Replacements in an antibody Fv directed at a Paenibacillus VOC family protein

The surface covered by this antibody fragment comprised a helix of the target, the loop and strand that follow it, and the end of a second helix. It offered a mixture of charged, polar and hydrophobic side chains. All structures and binding effects described here were computed, and none was measured.

Target sequence: MLVKGFNHLTINVKNLDKSLDFYTQILGLMIRHKGNKDPYLEWGTAWICLVEQENYSENIERKLGFDHIAFYIEEEYFMDAVKVLQENEVHIVRGPIQRGLGWTINFLDPDGIQLELHTSNLEERMKIWK

Starting Fv: VH: QVQLQQSGPELVRPGASVKMSCKASGYTFTSYYMHWVKQRPGQALEWIGMIGLKTGIATLNQKFRGKATLNVDKSSNTAYMQLSSLTSEDSAVYYCARYSSLKLYWGQGTTLTVSS VL: DIQMTQSPASLSASVGETVTITCRASENIGLLLTWYQQKQGKSPQLLVYNADSLEEGVPSRFSGSGSGTQFSLKINSLQPEDFGGYFCQHITNRILTFGGGTKLEVK

A model of the two together, with the target as the first chain:
């Protein structure tokens, strides 16, 4: 099986208008396709689809499954991103914090989905693990 | 429906200061910011800056640093803009606007006339 | 910062003609482009948002198109009330940018 990489992420959101304001105005994603309540967003090269699910329950407890997803950000832009998140009172889970040679920050979207910005990659990370 | 009600027209002398307001009402918004925009007669729209409605933190266009000061009163859902050291170049219509649901919602504008 | 270049700056046309106004972004902005009509002395009136979504109550003779860096507003079969000002607008990283505007005048 020859997989070429990550393709996209789909996130269920309770209120699409609220989520679009967050993702486009706080995080700066582009809208590539508006769909019918299922827009396609782009964050650098990452494809993210939001799907409005008004009747889904919020997940306020930790459960087995996805914990978070991380996106790459160049180190030179990292502290500006941290400032934007802090100034907008985005829920910071942890960080800014150094992880090996890189920096990370973890935060929640409006529905409690945990996102991470990370300045390093797997290859650099493996240089310090033996 | 988003409703933005701006304060009335102002006639002021050069060198003075003026403070104008923009009161928001309507359904719950997902917007994080109030924007301010300047338009001189016959000219294009010009972004002055924005202020976080929850944080009170403002970001100004470099051109308006030292000219404009933005504030918010969270208890009344009212944003304020003060313009200082007024000159004839400050004579314009000033709009507030909120971004929500991929749209800007505009106030009706406040006309400022700076005249000797 | 993203620059919006709008053309033409002025345009003369007759009732019944079809006209096109364009905006070009200095970088890829996806679909986040909005078109406004502005009559003299009035606040901007929304025509099209998200590149091609027609605002409720706007006549279907208005249409938007484009993505990325090139966007157009088309007005089919001009009516007398369509003469006035037109602007494009984009918002990225919470910064509003506007096109320079187009004056649409009766010939």

Residues were numbered sequentially along each chain, without an antibody numbering scheme. Each variant was built on, and compared with, the current lead, which at first was the starting Fv.

Variant 1. Light-chain G30H replaced a CDR-L1 glycine whose contacts were unknown, because the starting Fv could not be placed reliably on the target. Predicted binding deteriorated, and the replacement was dropped. The variant could not be placed either, so no contact explained the loss.

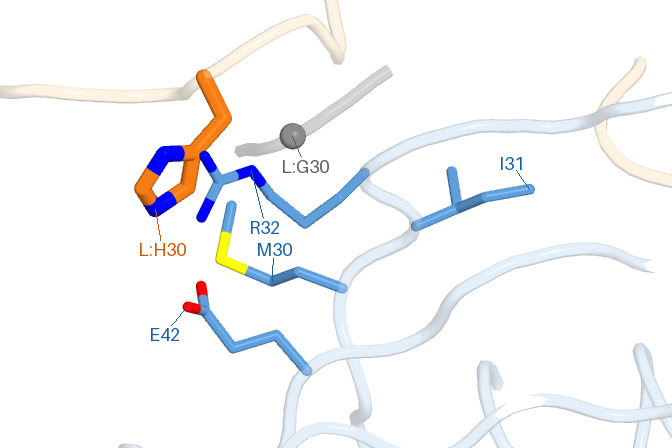
Light-chain G30H with target M30, I31, R32 and E42, showing the old side chain in gray, the new one in orange and target residues in blue. Throughout, dashed lines are the polar contacts of just the one model drawn; the text counts only contacts that most of the models share.

Variant 2. Light-chain G30M was paired with light-chain D52W in CDR-L2, again at positions with no known contacts. Our model suggested that the pair hindered recognition, and neither was kept. The binding geometry remained uncertain, and the effects of the two larger side chains could not be separated.

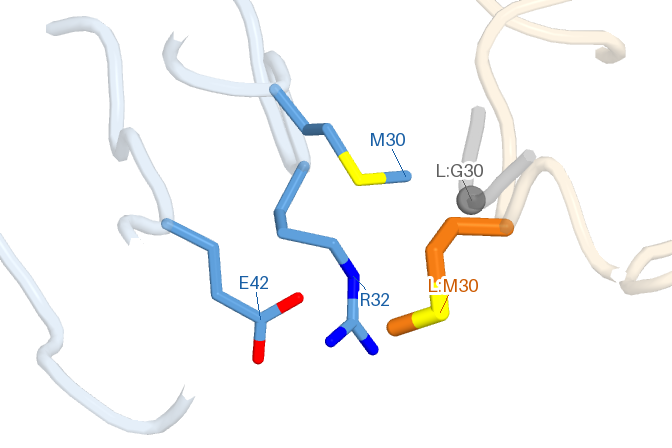
Light-chain G30M with target M30, R32 and E42, with the old binder superimposed on the new pose.

Variant 3. Light-chain L32M exchanged a CDR-L1 leucine, also without assignable contacts, for methionine. Our calculations indicated that this favored complex formation, and the variant became the current lead. The complex was now well defined, with the methionine resting against target T24, M30 and I31. Its flexible, unbranched side chain probably fitted this largely nonpolar patch better than branched leucine.

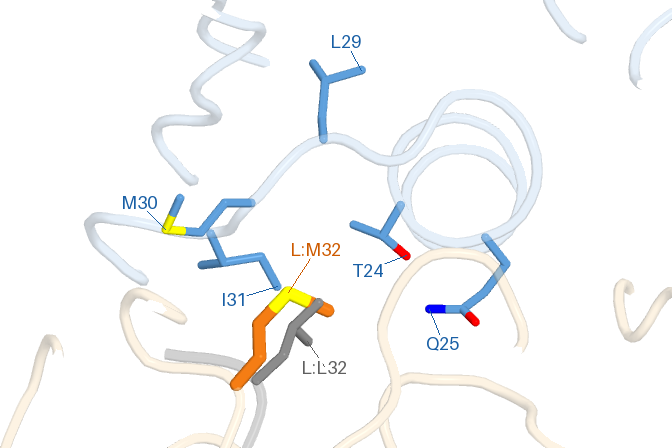
Light-chain L32M with target T24, Q25, L29, M30 and I31.

Variant 4. Light-chain G30P replaced the glycine, which in the current lead grazed target M30, I31 and R32. Predicted binding moved sharply downward, and proline was rejected. The model no longer settled on a reliable arrangement. Since histidine and methionine had also appeared in poorer variants, this position may have needed the small size or backbone freedom of glycine.

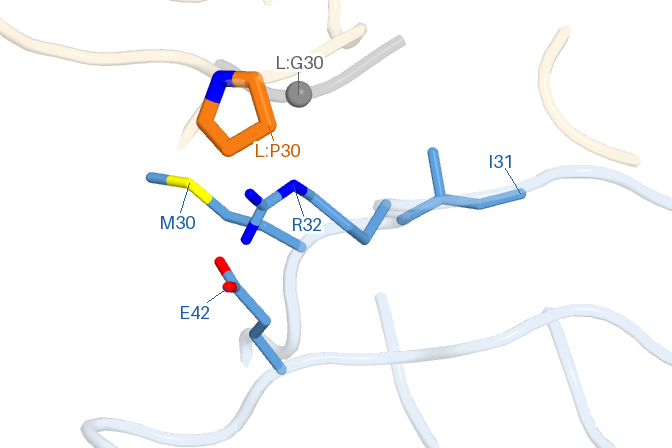
Light-chain G30P with target M30, I31, R32 and E42.

Variant 5. Light-chain L31Q was combined with light-chain N50R. The leucine had lain along target I31, R32 and H33, with a backbone-to-backbone hydrogen bond to target I31, while the asparagine had touched target K34. The variant was computed to be far worse than the current lead and was discarded. Its position on the target was unresolved. Lost leucine packing or repulsion between arginine and target K34 could have been responsible, but neither replacement was tested alone.

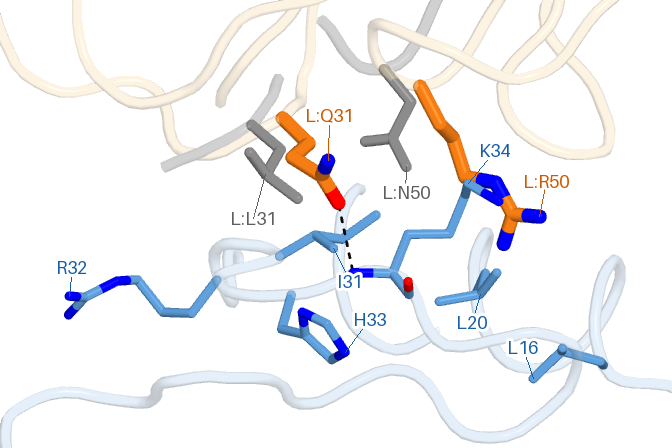
Light-chain L31Q and N50R with target L16, L20, I31, R32, H33 and K34.

Variant 6. Light-chain M32L reversed the methionine that contacted target T24, M30 and I31, and light-chain D52Q replaced an aspartate that formed a salt bridge with target K34. Introducing both lowered the predicted affinity, so the current lead stood. The complex again became ill defined, as in the earlier leucine-bearing designs, although the lost charge might also have contributed.

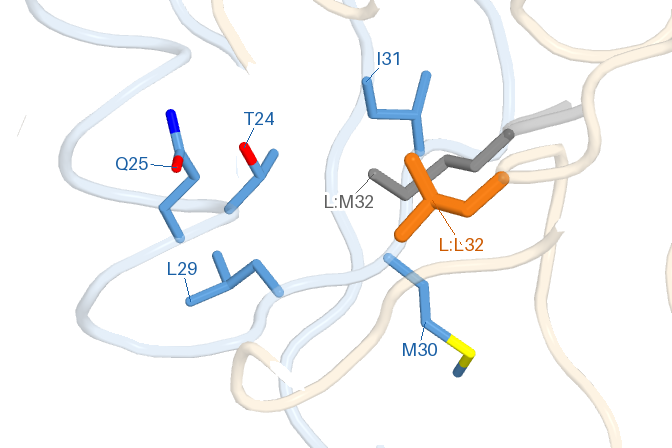
Light-chain M32L with target T24, Q25, L29, M30 and I31.

Variant 7. Light-chain D52Q, at the salt bridge to target K34, was next paired with heavy-chain T30N. This CDR-H1 threonine had touched target K18 and D21 and hydrogen-bonded to the latter. Modelled binding remained comparable, and neither replacement was adopted. Neither new residue held a persistent contact, and light-chain S53 lost its hydrogen bond to target K34. These interactions thus seemed dispensable, pointing to the methionine reversal as the main problem in variant 6.

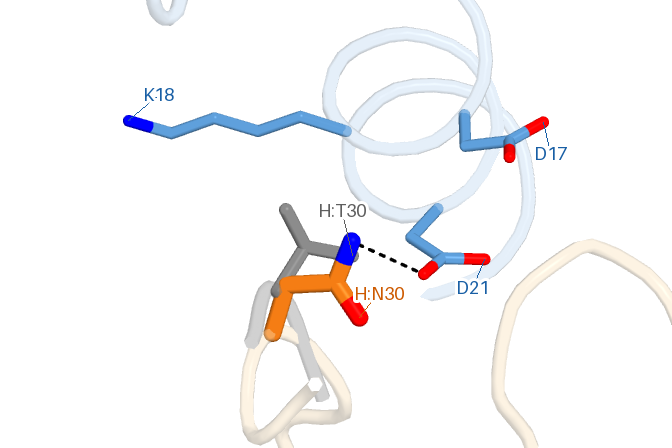
Heavy-chain T30N with target D17, K18 and D21.

Variant 8. Heavy-chain Y32E and Y99W replaced two tyrosines, the first lying against target D21 and I26 and the second against target Q25. Our model suggested little effect on recognition, and the tyrosines were retained. Tryptophan still met target Q25, whereas glutamate made no lasting contact, perhaps because of the like charge on target D21. Light-chain R94 traded a hydrogen bond to the backbone of target I26 for one to target N88. Heavy-chain I57 and S101 also lost interactions, without an evident net cost.

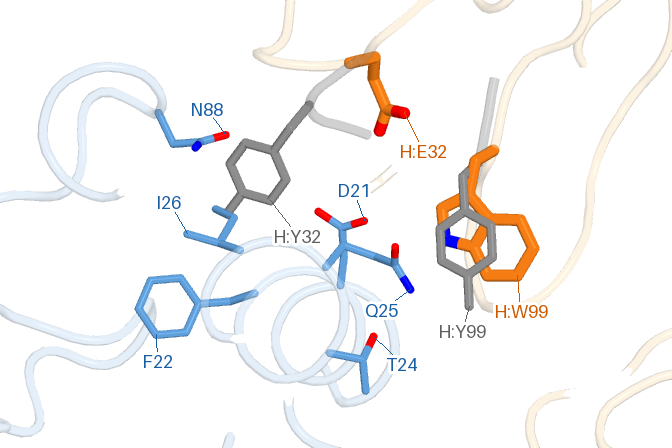
Heavy-chain Y99W and Y32E with target D21, F22, T24, Q25, I26 and N88.

Variant 9. Light-chain I29Y enlarged a CDR-L1 residue that only brushed target M30 and I31. Our calculations indicated a roughly neutral effect on complex formation, and it was not carried forward. Tyrosine merely skimmed target M30, so its ring apparently found little to grip. Light-chain N28, M32 and I91 lost some packing, while heavy-chain K54 reached target E89.

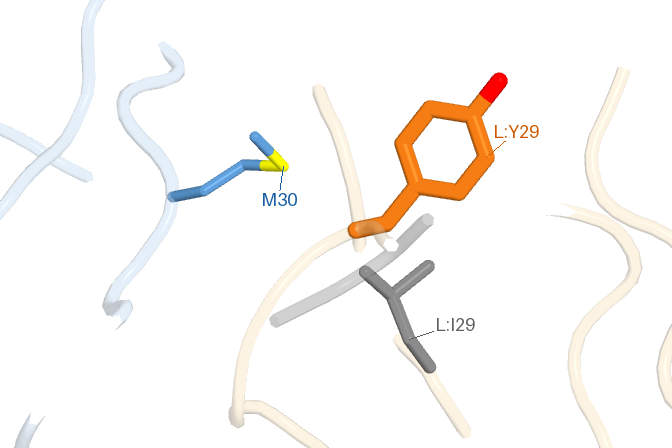
Light-chain I29Y with target M30.

Variant 10. Heavy-chain T55N altered a CDR-H2 threonine in marginal contact with target E87, N88 and E89. Predicted binding showed no clear shift, leaving the current lead in place. Asparagine leaned on target E87 and hydrogen-bonded to its backbone. Such a bond may have done little more than replace one to water.

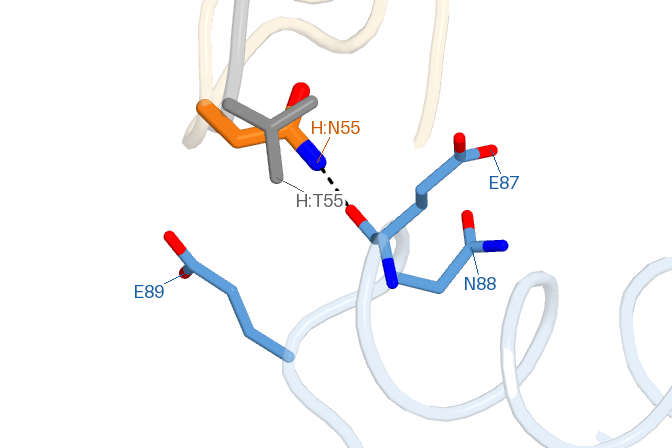
Heavy-chain T55N with target E87, N88 and E89.

Variant 11. Light-chain N50D put a negative charge on the residue that rested against target K34. The variant was computed to be about equivalent to the current lead and was set aside. Aspartate only grazed target I31 and K34 and formed no salt bridge, suggesting that a nearby opposite charge was not enough without suitable geometry.

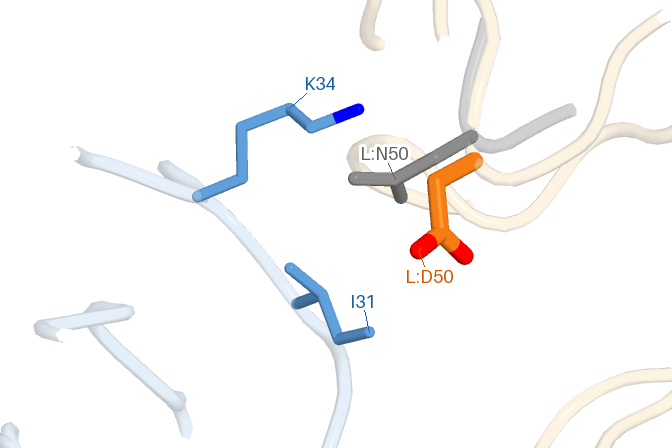
Light-chain N50D with target I31 and K34.

Variant 12. Heavy-chain I57T was combined with light-chain T92Q. The isoleucine had touched target E87, while the CDR-L3 threonine had no consistent partner. Introducing the pair greatly raised the predicted affinity, and both entered the current lead. The new threonine still touched target E87, and glutamine hydrogen-bonded to the backbone of target G28 and L29. Nearby, the backbone of light-chain I91 bonded to target Q25, and that of light-chain N93 to target T24 and Q25, although a few other contacts were lost. The longer glutamine plausibly anchored CDR-L3, but its contribution was not isolated from that of heavy-chain I57T.

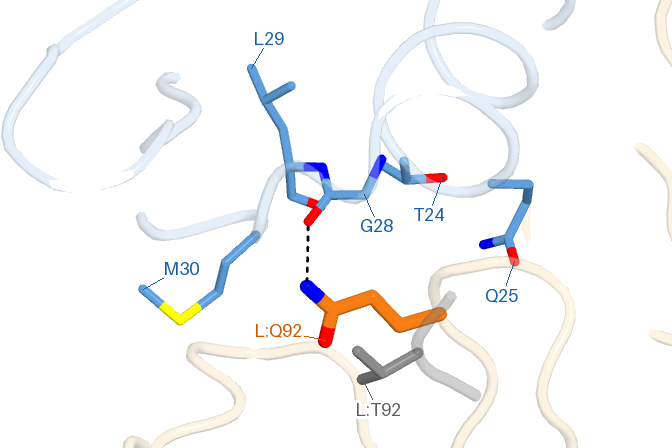
Light-chain T92Q with target T24, Q25, G28, L29 and M30.

Variant 13. Heavy-chain Y99L and S101A changed CDR-H3, where tyrosine had contacted target Q25 and serine had hydrogen-bonded to target D17 and, through its backbone, to target D21. Predicted binding remained comparable, and the pair was not kept. Leucine preserved the contact with target Q25, while alanine lost the bond to target D17 but kept the one to D21. New hydrogen bonds, from the heavy-chain L102 backbone to target D21 and from light-chain R94 to the target I26 backbone, may have compensated.

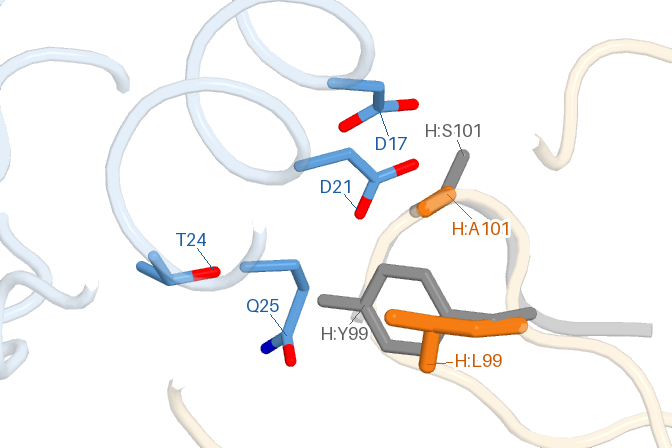
Heavy-chain S101A and Y99L with target D17, D21, T24 and Q25.

Variant 14. Heavy-chain Y33F and light-chain S53D replaced residues that hydrogen-bonded to target N88 and K34, respectively. Our model suggested that the pair enhanced recognition, and it joined the current lead. Phenylalanine settled against target I26 and N88, and aspartate formed a salt bridge with target K34. Heavy-chain T55 also closed on target N88, and light-chain R94 regained its bond to the target I26 backbone. Hydrophobic packing, charge pairing or both could explain the gain.

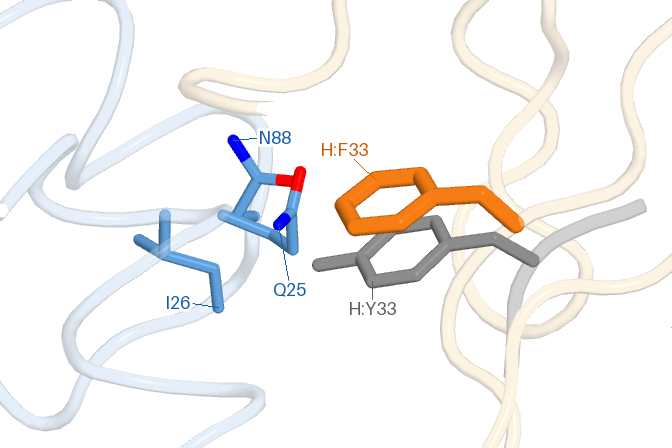
Heavy-chain Y33F with target Q25, I26 and N88.

Variant 14 was the best design overall, with a confidently modelled interface and far better predicted binding than the starting Fv. It carried heavy-chain Y33F and I57T and light-chain L32M, S53D and T92Q.

Final Fv: VH: QVQLQQSGPELVRPGASVKMSCKASGYTFTSYFMHWVKQRPGQALEWIGMIGLKTGTATLNQKFRGKATLNVDKSSNTAYMQLSSLTSEDSAVYYCARYSSLKLYWGQGTTLTVSS VL: DIQMTQSPASLSASVGETVTITCRASENIGLMLTWYQQKQGKSPQLLVYNADDLEEGVPSRFSGSGSGTQFSLKINSLQPEDFGGYFCQHIQNRILTFGGGTKLEVK

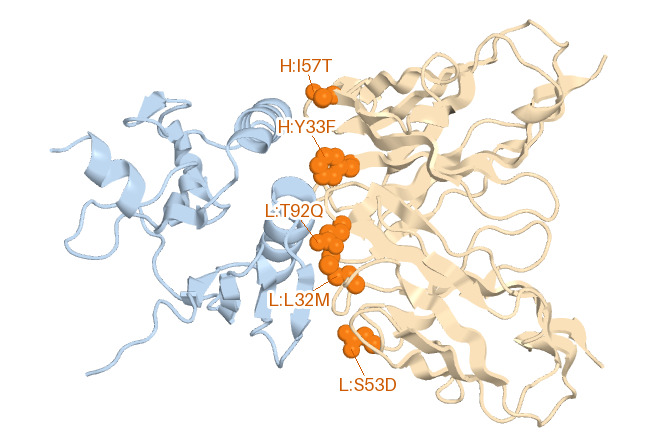
The final complex, with the target in pale blue, the binder in pale orange and side chains that differ from the start as orange spheres.

For this target, the predictions favored a light chain that gripped the stretch from target T24 to K34. The clearest preference was for flexible, hydrophobic methionine at light-chain 32, against target T24, M30 and I31. The best design also used light-chain L31 along the target strand and a long polar side chain, light-chain Q92, to reach the target loop backbone, flanked by hydrogen bonds from light-chain I91, N93 and R94. Aspartate at light-chain 53 paired with target K34, and heavy-chain F33 covered target I26 and N88, although these two were only tested together. Heavy-chain T57, next to target E87, likewise had no separate test.

Heavy-chain 30, 32, 55, 99 and 101 and light-chain 29 tolerated the replacements tried without predicted benefit. The predictions argued against replacing light-chain G30, especially with proline, against leucine at light-chain 32, and against combining glutamine at light-chain 31 with arginine at light-chain 50.